# Fitting a helical minibinder to a Cellvibrio PilZ domain-containing protein

Let's begin with a 92-residue minibinder that lays two helices against its target, a PilZ domain-containing protein from Cellvibrio.

The target: MEHRCSERYPADIKILIYKYQLPVAIGRIKNGNRYGLFVESDLVGIKPLQQLGIEILAYRNSHKLHRYRYDAIVIHTNDGGFGMELDALDEEQAAQLMDLLHAAPVTPKESELYAMVANA

The starting design: DEEFIESLEEKVKELEEALKEEIKELKKSLKKFKEQIKEEVREIEDVSEETRERMLRAVEKYFKKQEKLLKKQQKEWSEFIDYLKAELKAQK

The predicted pose of the binder on its target:
């Protein structure tokens, strides 16, 4: 099995976390690369090999909010978060994710949590 | 093979119970998340009460849609379980 020692980039990106297409929590991507992410969250009961959805909501160039959805599998858990392996991304998806990780995009403020949920 | 079929019936019962538990946990998670978001809306300082009420209604409407999706998932899982039970009964 290939080792996951690829370089990881720091981040602080708010996300929605999904089980079975249902939003269940807010989290933050704290680091990652095109193969995996570490997510900080209060969500409990997450087990290795569990499938989750991750959604980044970000403003691009203007006030238009964009949604970026990724599927992932939990690899490990610790206090305060979990590491996950992203489903295989094509080159366009991978470039998009890496752009988001590097750009530190503007995400909805804490006081705008309803916009992260209701703007679907 | 009667013994093999009985072992499969036991597995289906285990799956049924696991899915029922998962539905309960999803309902709890969805409700908890909804209340978390409503609390954040109530704490917004720079909006009128009319605007706040509109936001709370939007959150409620969104989560009602999610609750409908959860009910649909529950129904689909129940139908799958019923299918498996019928198939195994037919093998006996």
């Amino acid at each position: 099995m290939e080792h996951r020692c690829s370089e990881r980039y720091p981040a602080d990106i708010k996300i929605l976390i999904y089980k079975y297409q249902l939003p269940v929590a807010i989290g933050r991507i704290k680091n990652g690369n095109r193969y995996g992410l570490f997510v900080e969250s209060d969500l409990v009961g997450i087990k290795p090999l569990q499938q989750l959805g991750i959604e980044i909501l970000a403003y691009r160039n203007s006030h238009k909010l964009h949604r970026y959805r990724y599927d992932a599998i939990v690899i490990h858990t610790n206090d305060g978060g979990f590491g996950m392996e992203l489903d295989a991304l094509d080159e366009e998806q991978a470039a998009q994710l890496m752009d988001l990780l590097h750009a530190a995009p503007v995400t909805p403020k804490e006081s705008e949590l309803y916009a992260m949920v209701a703007n679907a | 093979d009667e013994e093999f079929i009985e072992s499969l019936e036991e597995k289906v019962k285990e799956l049924e119970e696991a899915l029922k538990e998962e539905i309960k946990e999803l309902k709890k998670s969805l409700k908890k998340f909804k209340e978390q978001i409503k609390e954040e809306v109530r704490e917004i300082e720079d909006v009128s009460e009319e605007t706040r009420e509109r936001m709370l209604r939007a959150v409620e409407k969104y989560f009602k849609k999610q609750e409908k999706l959860l009910k649909k998932q529950q129904k689909e899982w129940s139908e799958f379980i019923d299918y498996l039970k019928a198939e195994l009964k037919a093998q006996k």

On the first helix, binder Glu22, Leu26 and Ser29 meet target Lys19, Tyr20 and Val24. Binder Phe33 bridges the target's strand at Pro23 to Ile26 and its helical Val117, while binder Ile37 and Glu40 rest against target Leu113. From the second helix, Met55, Tyr62 and Phe63 lie along the target's helix, and Gln66, Leu70 and Trp77 cover target Pro23, Leu22 and Tyr20.

Every structure and outcome here comes from a predictive model, and real binding may differ. Each candidate is built on the best design so far, the incumbent, and compared with it.

## 1. F33Q

We first make F33Q, which comes out far behind in the prediction. The binder's phenylalanine spans target Pro23, Val24, Ala25, Ile26 and Val117. With glutamine, the model cannot place the binder reliably. A polar amide is presumably a poor substitute for a ring on such a greasy surface.

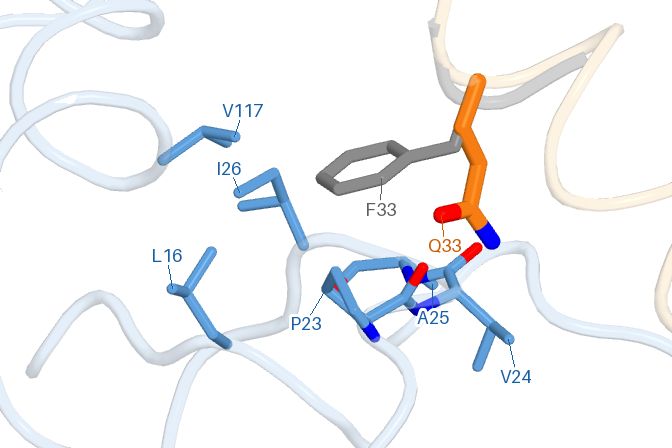
F33Q, overlaid on the earlier pose near target Pro23 to Ile26 and Val117, with the old side chain gray, the new one orange and target residues blue. Dashes in these pictures mark polar contacts in a single prediction; the text goes by what most predictions agree on, which may be fewer bonds.

## 2. A58K

A58K ranks about level with the incumbent. Alanine and lysine alike only graze target Ala118 from the second helix, so the longer, flexible chain seems to find room without adding anything. Ala58 stays.

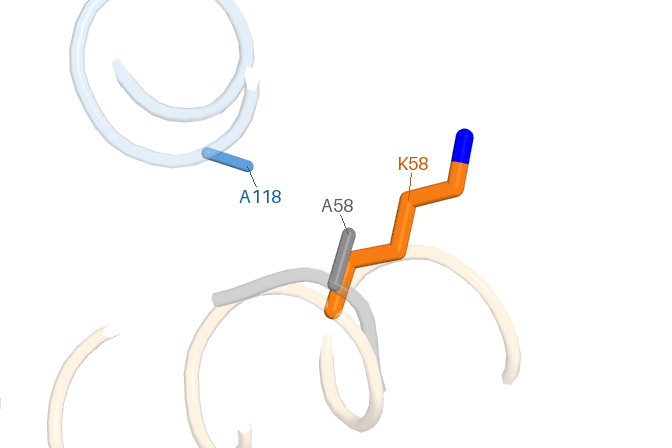
A58K beside target Ala118.

## 3. Q66M

Q66M is a better predicted binder. Glutamine on the second helix touches target Pro23, and methionine covers both Pro23 and Leu22, although binder Phe63 loses touch with target Val117. A nonpolar chain probably suits these nonpolar neighbors better than an amide does. This is our new incumbent.

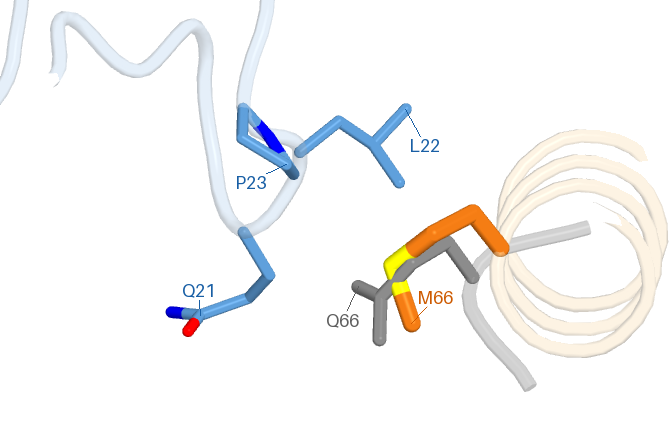
Q66M near target Gln21, Leu22 and Pro23.

## 4. E22D

The calculation disfavors E22D. The binder's glutamate both hydrogen-bonds to target Tyr20 and lies against it. Aspartate, one carbon shorter, keeps the bond but gives up the packing, which may account for the drop in this setting. We keep Glu22.

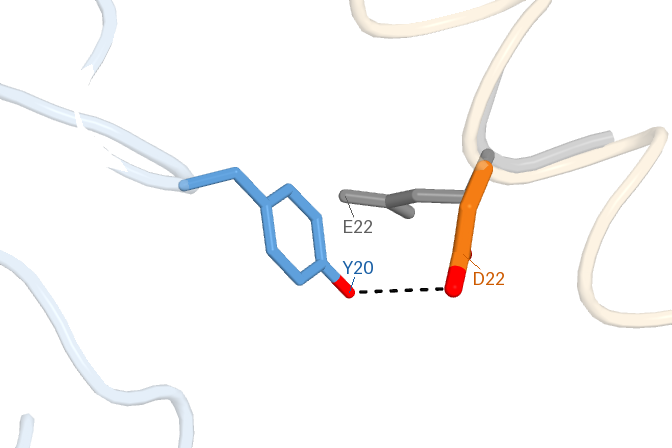
E22D beside target Tyr20.

## 5. R57K + Y62H

R57K + Y62H ranks lower. Binder position 57 has no lasting contact with the target either way. At 62, tyrosine rests on target Pro23, Val117 and Ala118. Histidine loses Pro23, but reaches Ala120 and hydrogen-bonds to the backbone of Val117 and Ala118. Perhaps those bonds don't repay the loss of the larger ring, though we can't separate the two edits.

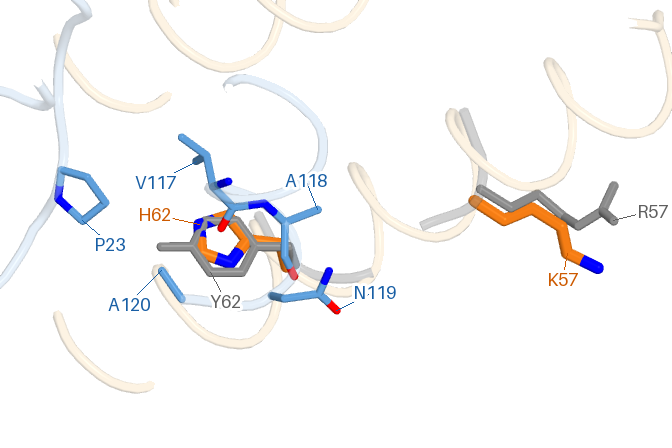
Y62H and R57K, with target Pro23 and Val117 to Ala120.

## 6. L30A + E40N

With L30A + E40N, we get a much poorer predicted binder. On the first helix, Leu30 only brushes target Pro23, and its replacement touches Leu22. Asn40 removes a negative charge near target Glu110 but makes no stable contact, and binder Met55 leaves target Tyr114. Easing the repulsion evidently isn't enough. Trimming the leucine might weaken the binder's own core, but either edit could be responsible.

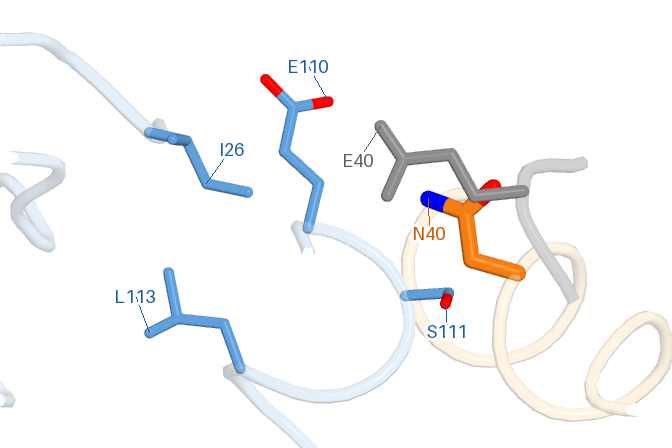
E40N near target Ile26, Glu110, Ser111 and Leu113.

## 7. L30K

L30K comes out behind in the prediction. Lysine loses the leucine's light touch on target Pro23, while binder Phe63 regains target Val117. Such small changes explain little. One possibility is that Leu30 supports the neighboring hydrophobic side chains, a job a charged residue would do badly.

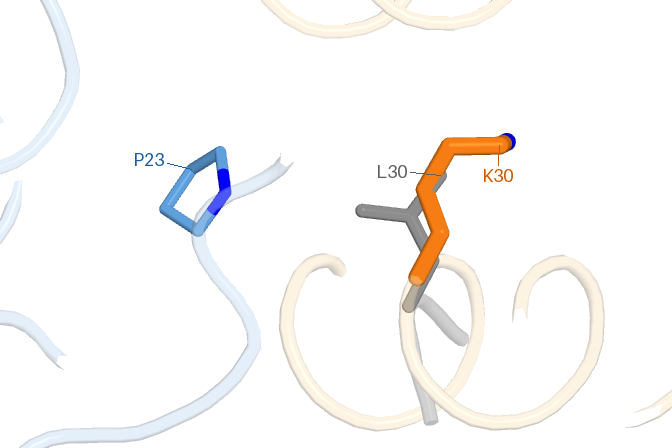
L30K beside target Pro23.

## 8. Y62F

The calculation sees little difference with Y62F. Phenylalanine keeps the tyrosine's contacts with target Pro23, Val117 and Ala118 and adds Ala120, and binder Phe63 again meets Val117. The hydroxyl looks dispensable, suggesting that the ring does the work. The incumbent keeps its tyrosine.

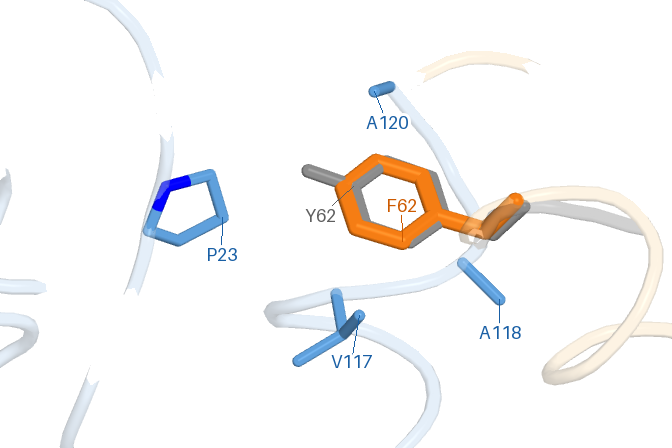
Y62F among target Pro23, Val117, Ala118 and Ala120.

## 9. E25D + M66Y + L69K

E25D + M66Y + L69K is expected to be a stronger binder. Binder position 25 stays clear of the target. Tyr66 gives up methionine's contact with target Leu22, but spans Pro23, Val117 and Ala120 and hydrogen-bonds to the backbone of the latter two. Lys69 lies against Leu22, which the leucine had only grazed. Meanwhile, binder Phe63 regains Val117 and Tyr62 leaves Pro23.

A ring linking the target's strand to the end of its helix is an appealing explanation, but these edits arrive together. All three go into the new incumbent.

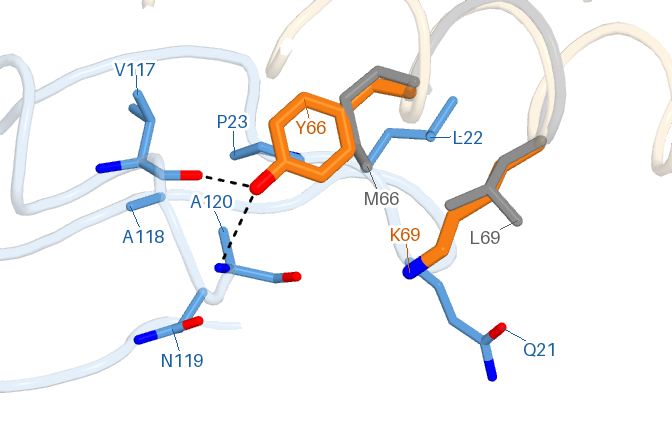
M66Y and L69K, with target Gln21 to Pro23 and Val117 to Ala120.

## 10. D1N

D1N leaves the ranking essentially unchanged. Neither residue engages the target from the binder's amino terminus, so removing this charge seems to matter little. Asp1 remains.

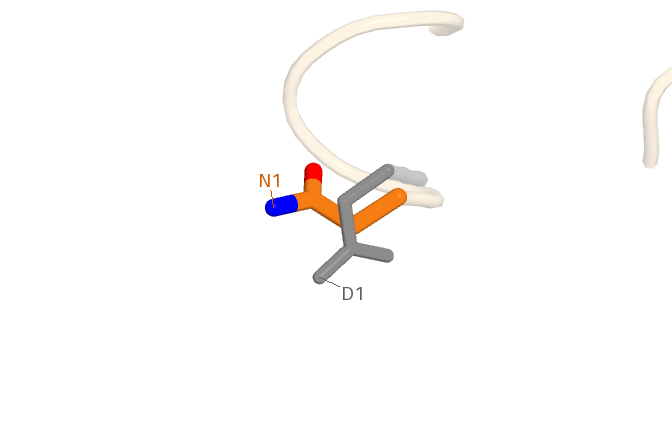
D1N, with the old binder overlaid on the new pose and no target residue near enough to draw.

## 11. L30I + K65E + Y66K

Next is L30I + K65E + Y66K, a poorer predicted binder. Ile30 touches target Leu22, and Glu65 loses the lysine's faint contact with target Ala118. Lys66 rests on target Leu22 and Pro23, giving up the tyrosine's packing and backbone bonds at Val117 and Ala120. Binder Tyr62 shifts from Ala118 to Pro23 and Ala120. Losing the bridging ring at 66 is a plausible cost, though it isn't tested alone.

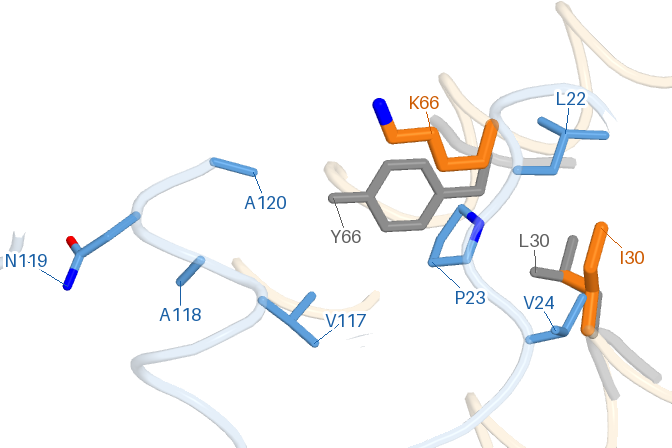
Y66K and L30I, with target Leu22 to Val24 and Val117 to Ala120.

## 12. A58N

The calculation strongly disfavors A58N. Alanine has no persistent target contact in this incumbent, and asparagine just brushes target Tyr114. Binder Ile37 loses Tyr114, while binder Ile44 and Tyr66 gain target Glu110 and Leu22, respectively. These contacts don't explain so large a fall. Asparagine is a poor helix former, unlike alanine or the lysine tolerated earlier, so the cost may lie within the second helix.

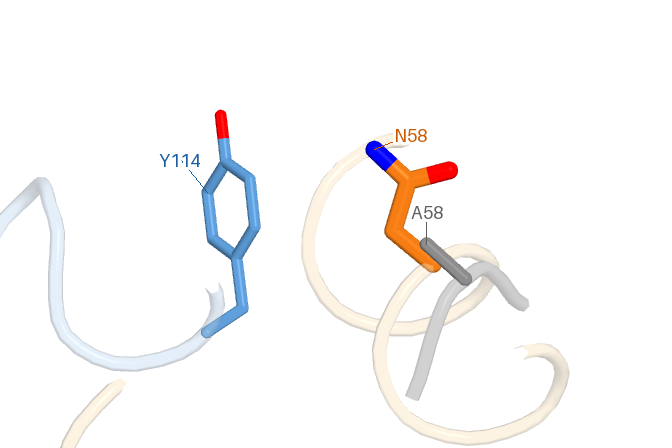
A58N beside target Tyr114.

## 13. L26P

L26P ranks far lower. The binder's leucine lies against target Lys19 and Tyr20, and with proline no dependable binding arrangement emerges. Proline lacks the backbone hydrogen a helix needs, so it probably distorts the first helix as well as removing the leucine's surface.

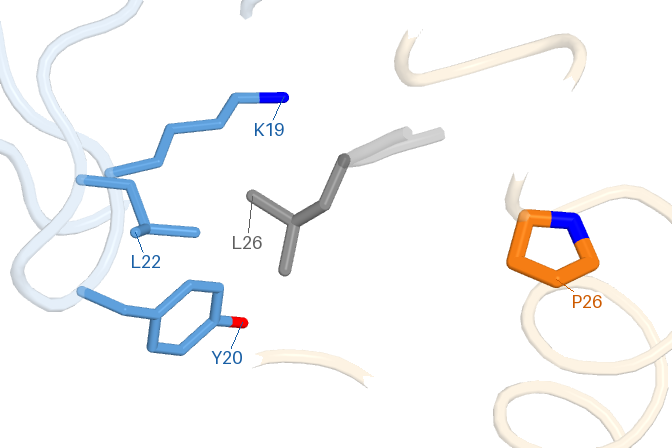
L26P, overlaid on the earlier pose near target Lys19, Tyr20 and Leu22.

## 14. K32R + E40R

K32R + E40R is expected to be a weaker binder. Arg32 gains a hydrogen bond to the backbone of target Asp42. Arg40 leaves target Leu113, removes the like-charge pairing with Glu110, and both contacts and hydrogen-bonds to Tyr114. Binder Asp25 and Ser29 also pick up target Lys19.

But the whole binder shifts: Phe33 loses target Leu16 and Val117, and Met55 loses Tyr114. The new polar contacts seem to come at the expense of more valuable hydrophobic ones.

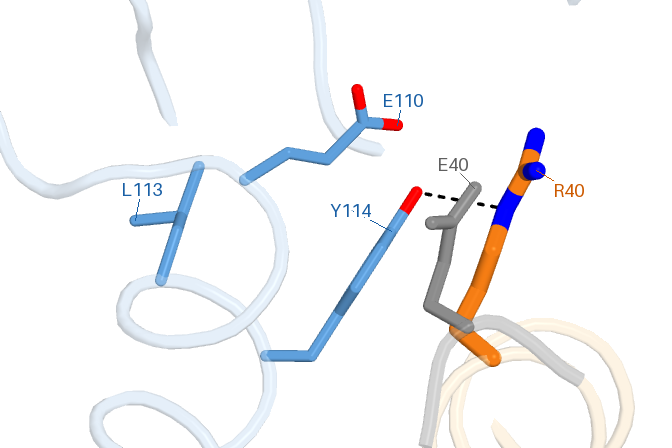
E40R near target Glu110, Leu113 and Tyr114.

## 15. F33Q + I37V + E40H

F33Q + I37V + E40H falls far behind in the prediction. The edits replace the ring spanning target strand and helix, shorten the isoleucine against target Leu113 and Tyr114, and change the glutamate beside Leu113. The model finds no trustworthy placement. F33Q alone did that earlier, so we learn little about the other two.

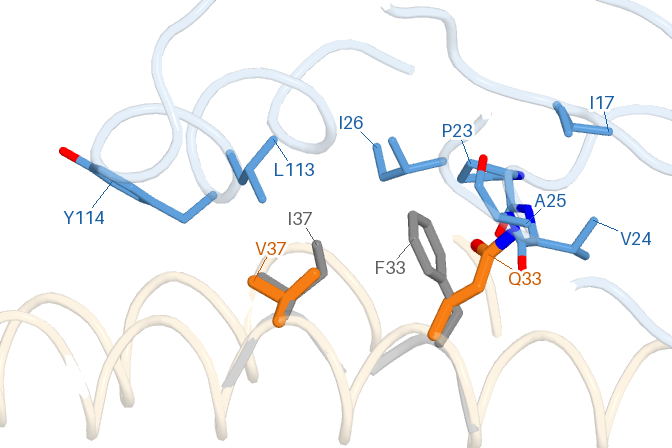
F33Q and I37V, overlaid on the earlier pose near target Pro23 to Ile26, Leu113 and Tyr114.

## 16. E22Q + Y62L

E22Q + Y62L ranks below the incumbent. Gln22 keeps the hydrogen bond to target Tyr20 but loses the packing. Leu62 trades target Val117 for Tyr114 while keeping Ala118. Elsewhere, binder Phe33 loses target Leu16, Met55 loses Tyr114, and Tyr66 loses its bond to Ala120, despite new contacts with target Lys19 and Leu22. The result fits a preference for a six-membered ring at 62, but the glutamine may share the blame.

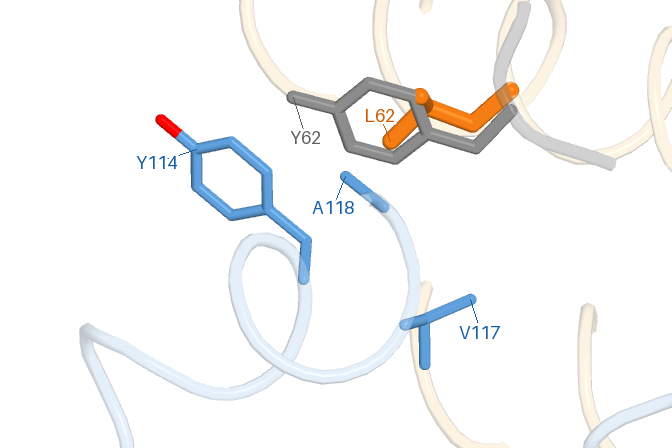
Y62L among target Tyr114, Val117 and Ala118.

## 17. F33W + F63L

F33W + F63L is a far poorer predicted binder. Both binder phenylalanines touch target Val117, one from each helix, and after the edits the model cannot settle on a reliable complex. Tryptophan may be too bulky, leucine may leave a gap, or both.

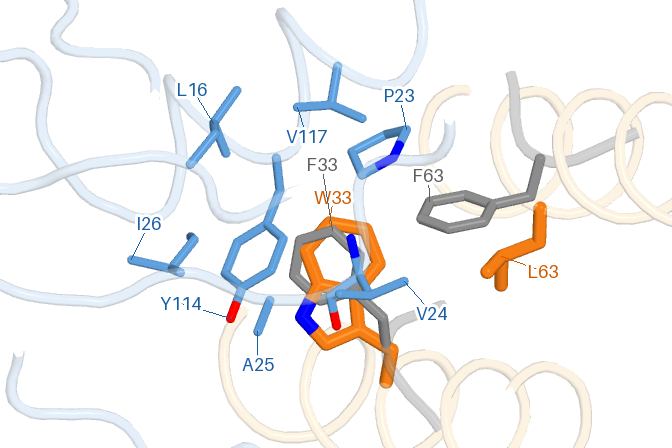
F33W and F63L, with target Leu16, Pro23 to Ile26, Tyr114 and Val117.

## 18. Y66F + L70E

Y66F + L70E comes out roughly even in the prediction. Phe66 cannot make the tyrosine's backbone bonds, but keeps target Pro23, Val117 and Ala120 and adds Leu22. Glu70 touches Leu22, as the leucine did. Binder Leu30 also gains Leu22, while Leu26 loses target Lys19. Unless the edits offset each other, neither the hydroxyl at 66 nor a hydrophobic residue at 70 is essential. The incumbent stands.

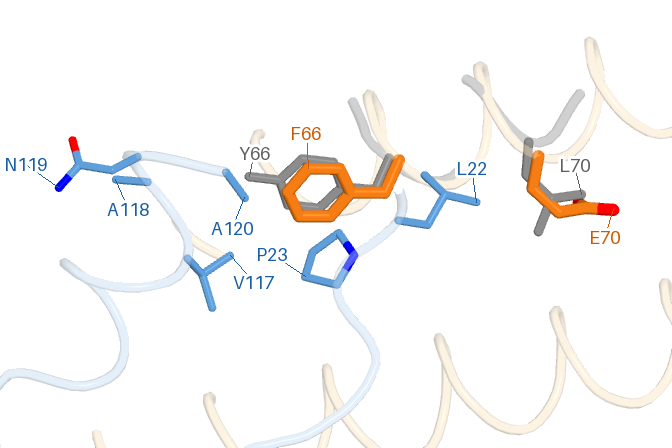
Y66F and L70E, with target Leu22, Pro23 and Val117 to Ala120.

## 19. E22D + L70A

E22D + L70A comes out ahead in the prediction and becomes the incumbent. This time Asp22 keeps both the packing and the hydrogen bond at target Tyr20, adding a salt bridge to Lys19 and a hydrogen bond to Gln50. Ala70 only skims target Leu22. Binder Ile23 now meets target Tyr20, and Leu30 meets Leu22 and Val24, although Tyr62 loses Val117 and Tyr66 loses Ala120.

Remember that E22D alone ranked lower in an earlier incumbent. The smaller residue at 70 may let the first helix settle closer, though the edits at 25, 66 and 69 could also have changed what aspartate can reach.

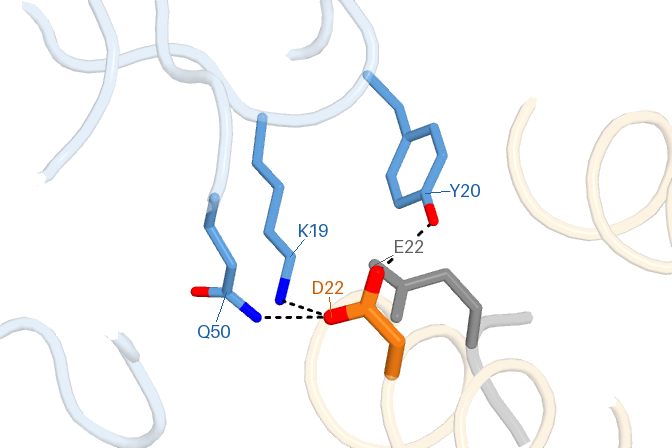
E22D among target Lys19, Tyr20 and Gln50.

## What this target wants

That last candidate is the best overall. It carries E22D + E25D + Q66Y + L69K + L70A, has a confidently modelled interface, and ranks far above the start.

The final design: DEEFIESLEEKVKELEEALKEDIKDLKKSLKKFKEQIKEEVREIEDVSEETRERMLRAVEKYFKKYEKKAKKQQKEWSEFIDYLKAELKAQK

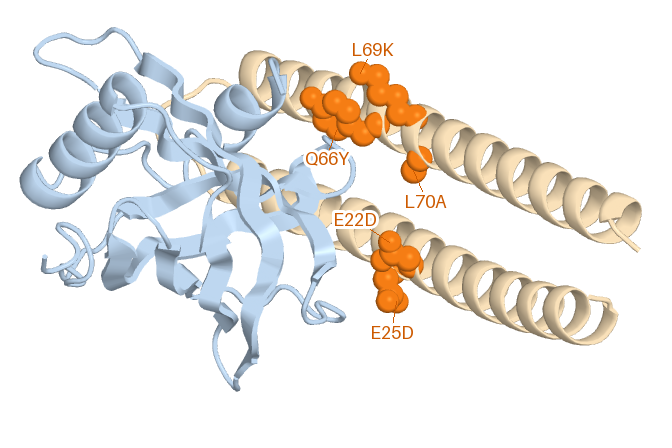
The final complex, with the target pale blue, the binder pale orange and side chains that differ from the start as orange spheres.

The predictions favor a hydrophobic center, with binder Phe33 spanning the target's strand and Val117, flanked by Leu26, Leu30, Ile37 and Phe63. On the second helix, they favor tyrosine or phenylalanine at 62 and 66, with the ring at 66 reaching from target Pro23 to Val117. At the edge, they favor an acid at binder 22 that engages target Lys19, Tyr20 and Gln50, which aspartate achieves alongside Ala70. Designs that hold Met55 against target Tyr114 also tend to fare better.

The calculations disfavor glutamine at 33, lysine at 30, and proline at 26 or asparagine at 58 within the helices. Every candidate replacing Glu40 ranks lower despite its proximity to target Glu110, though each carries other edits. Above all, the predictions favor adding polar contacts only where the hydrophobic center stays seated.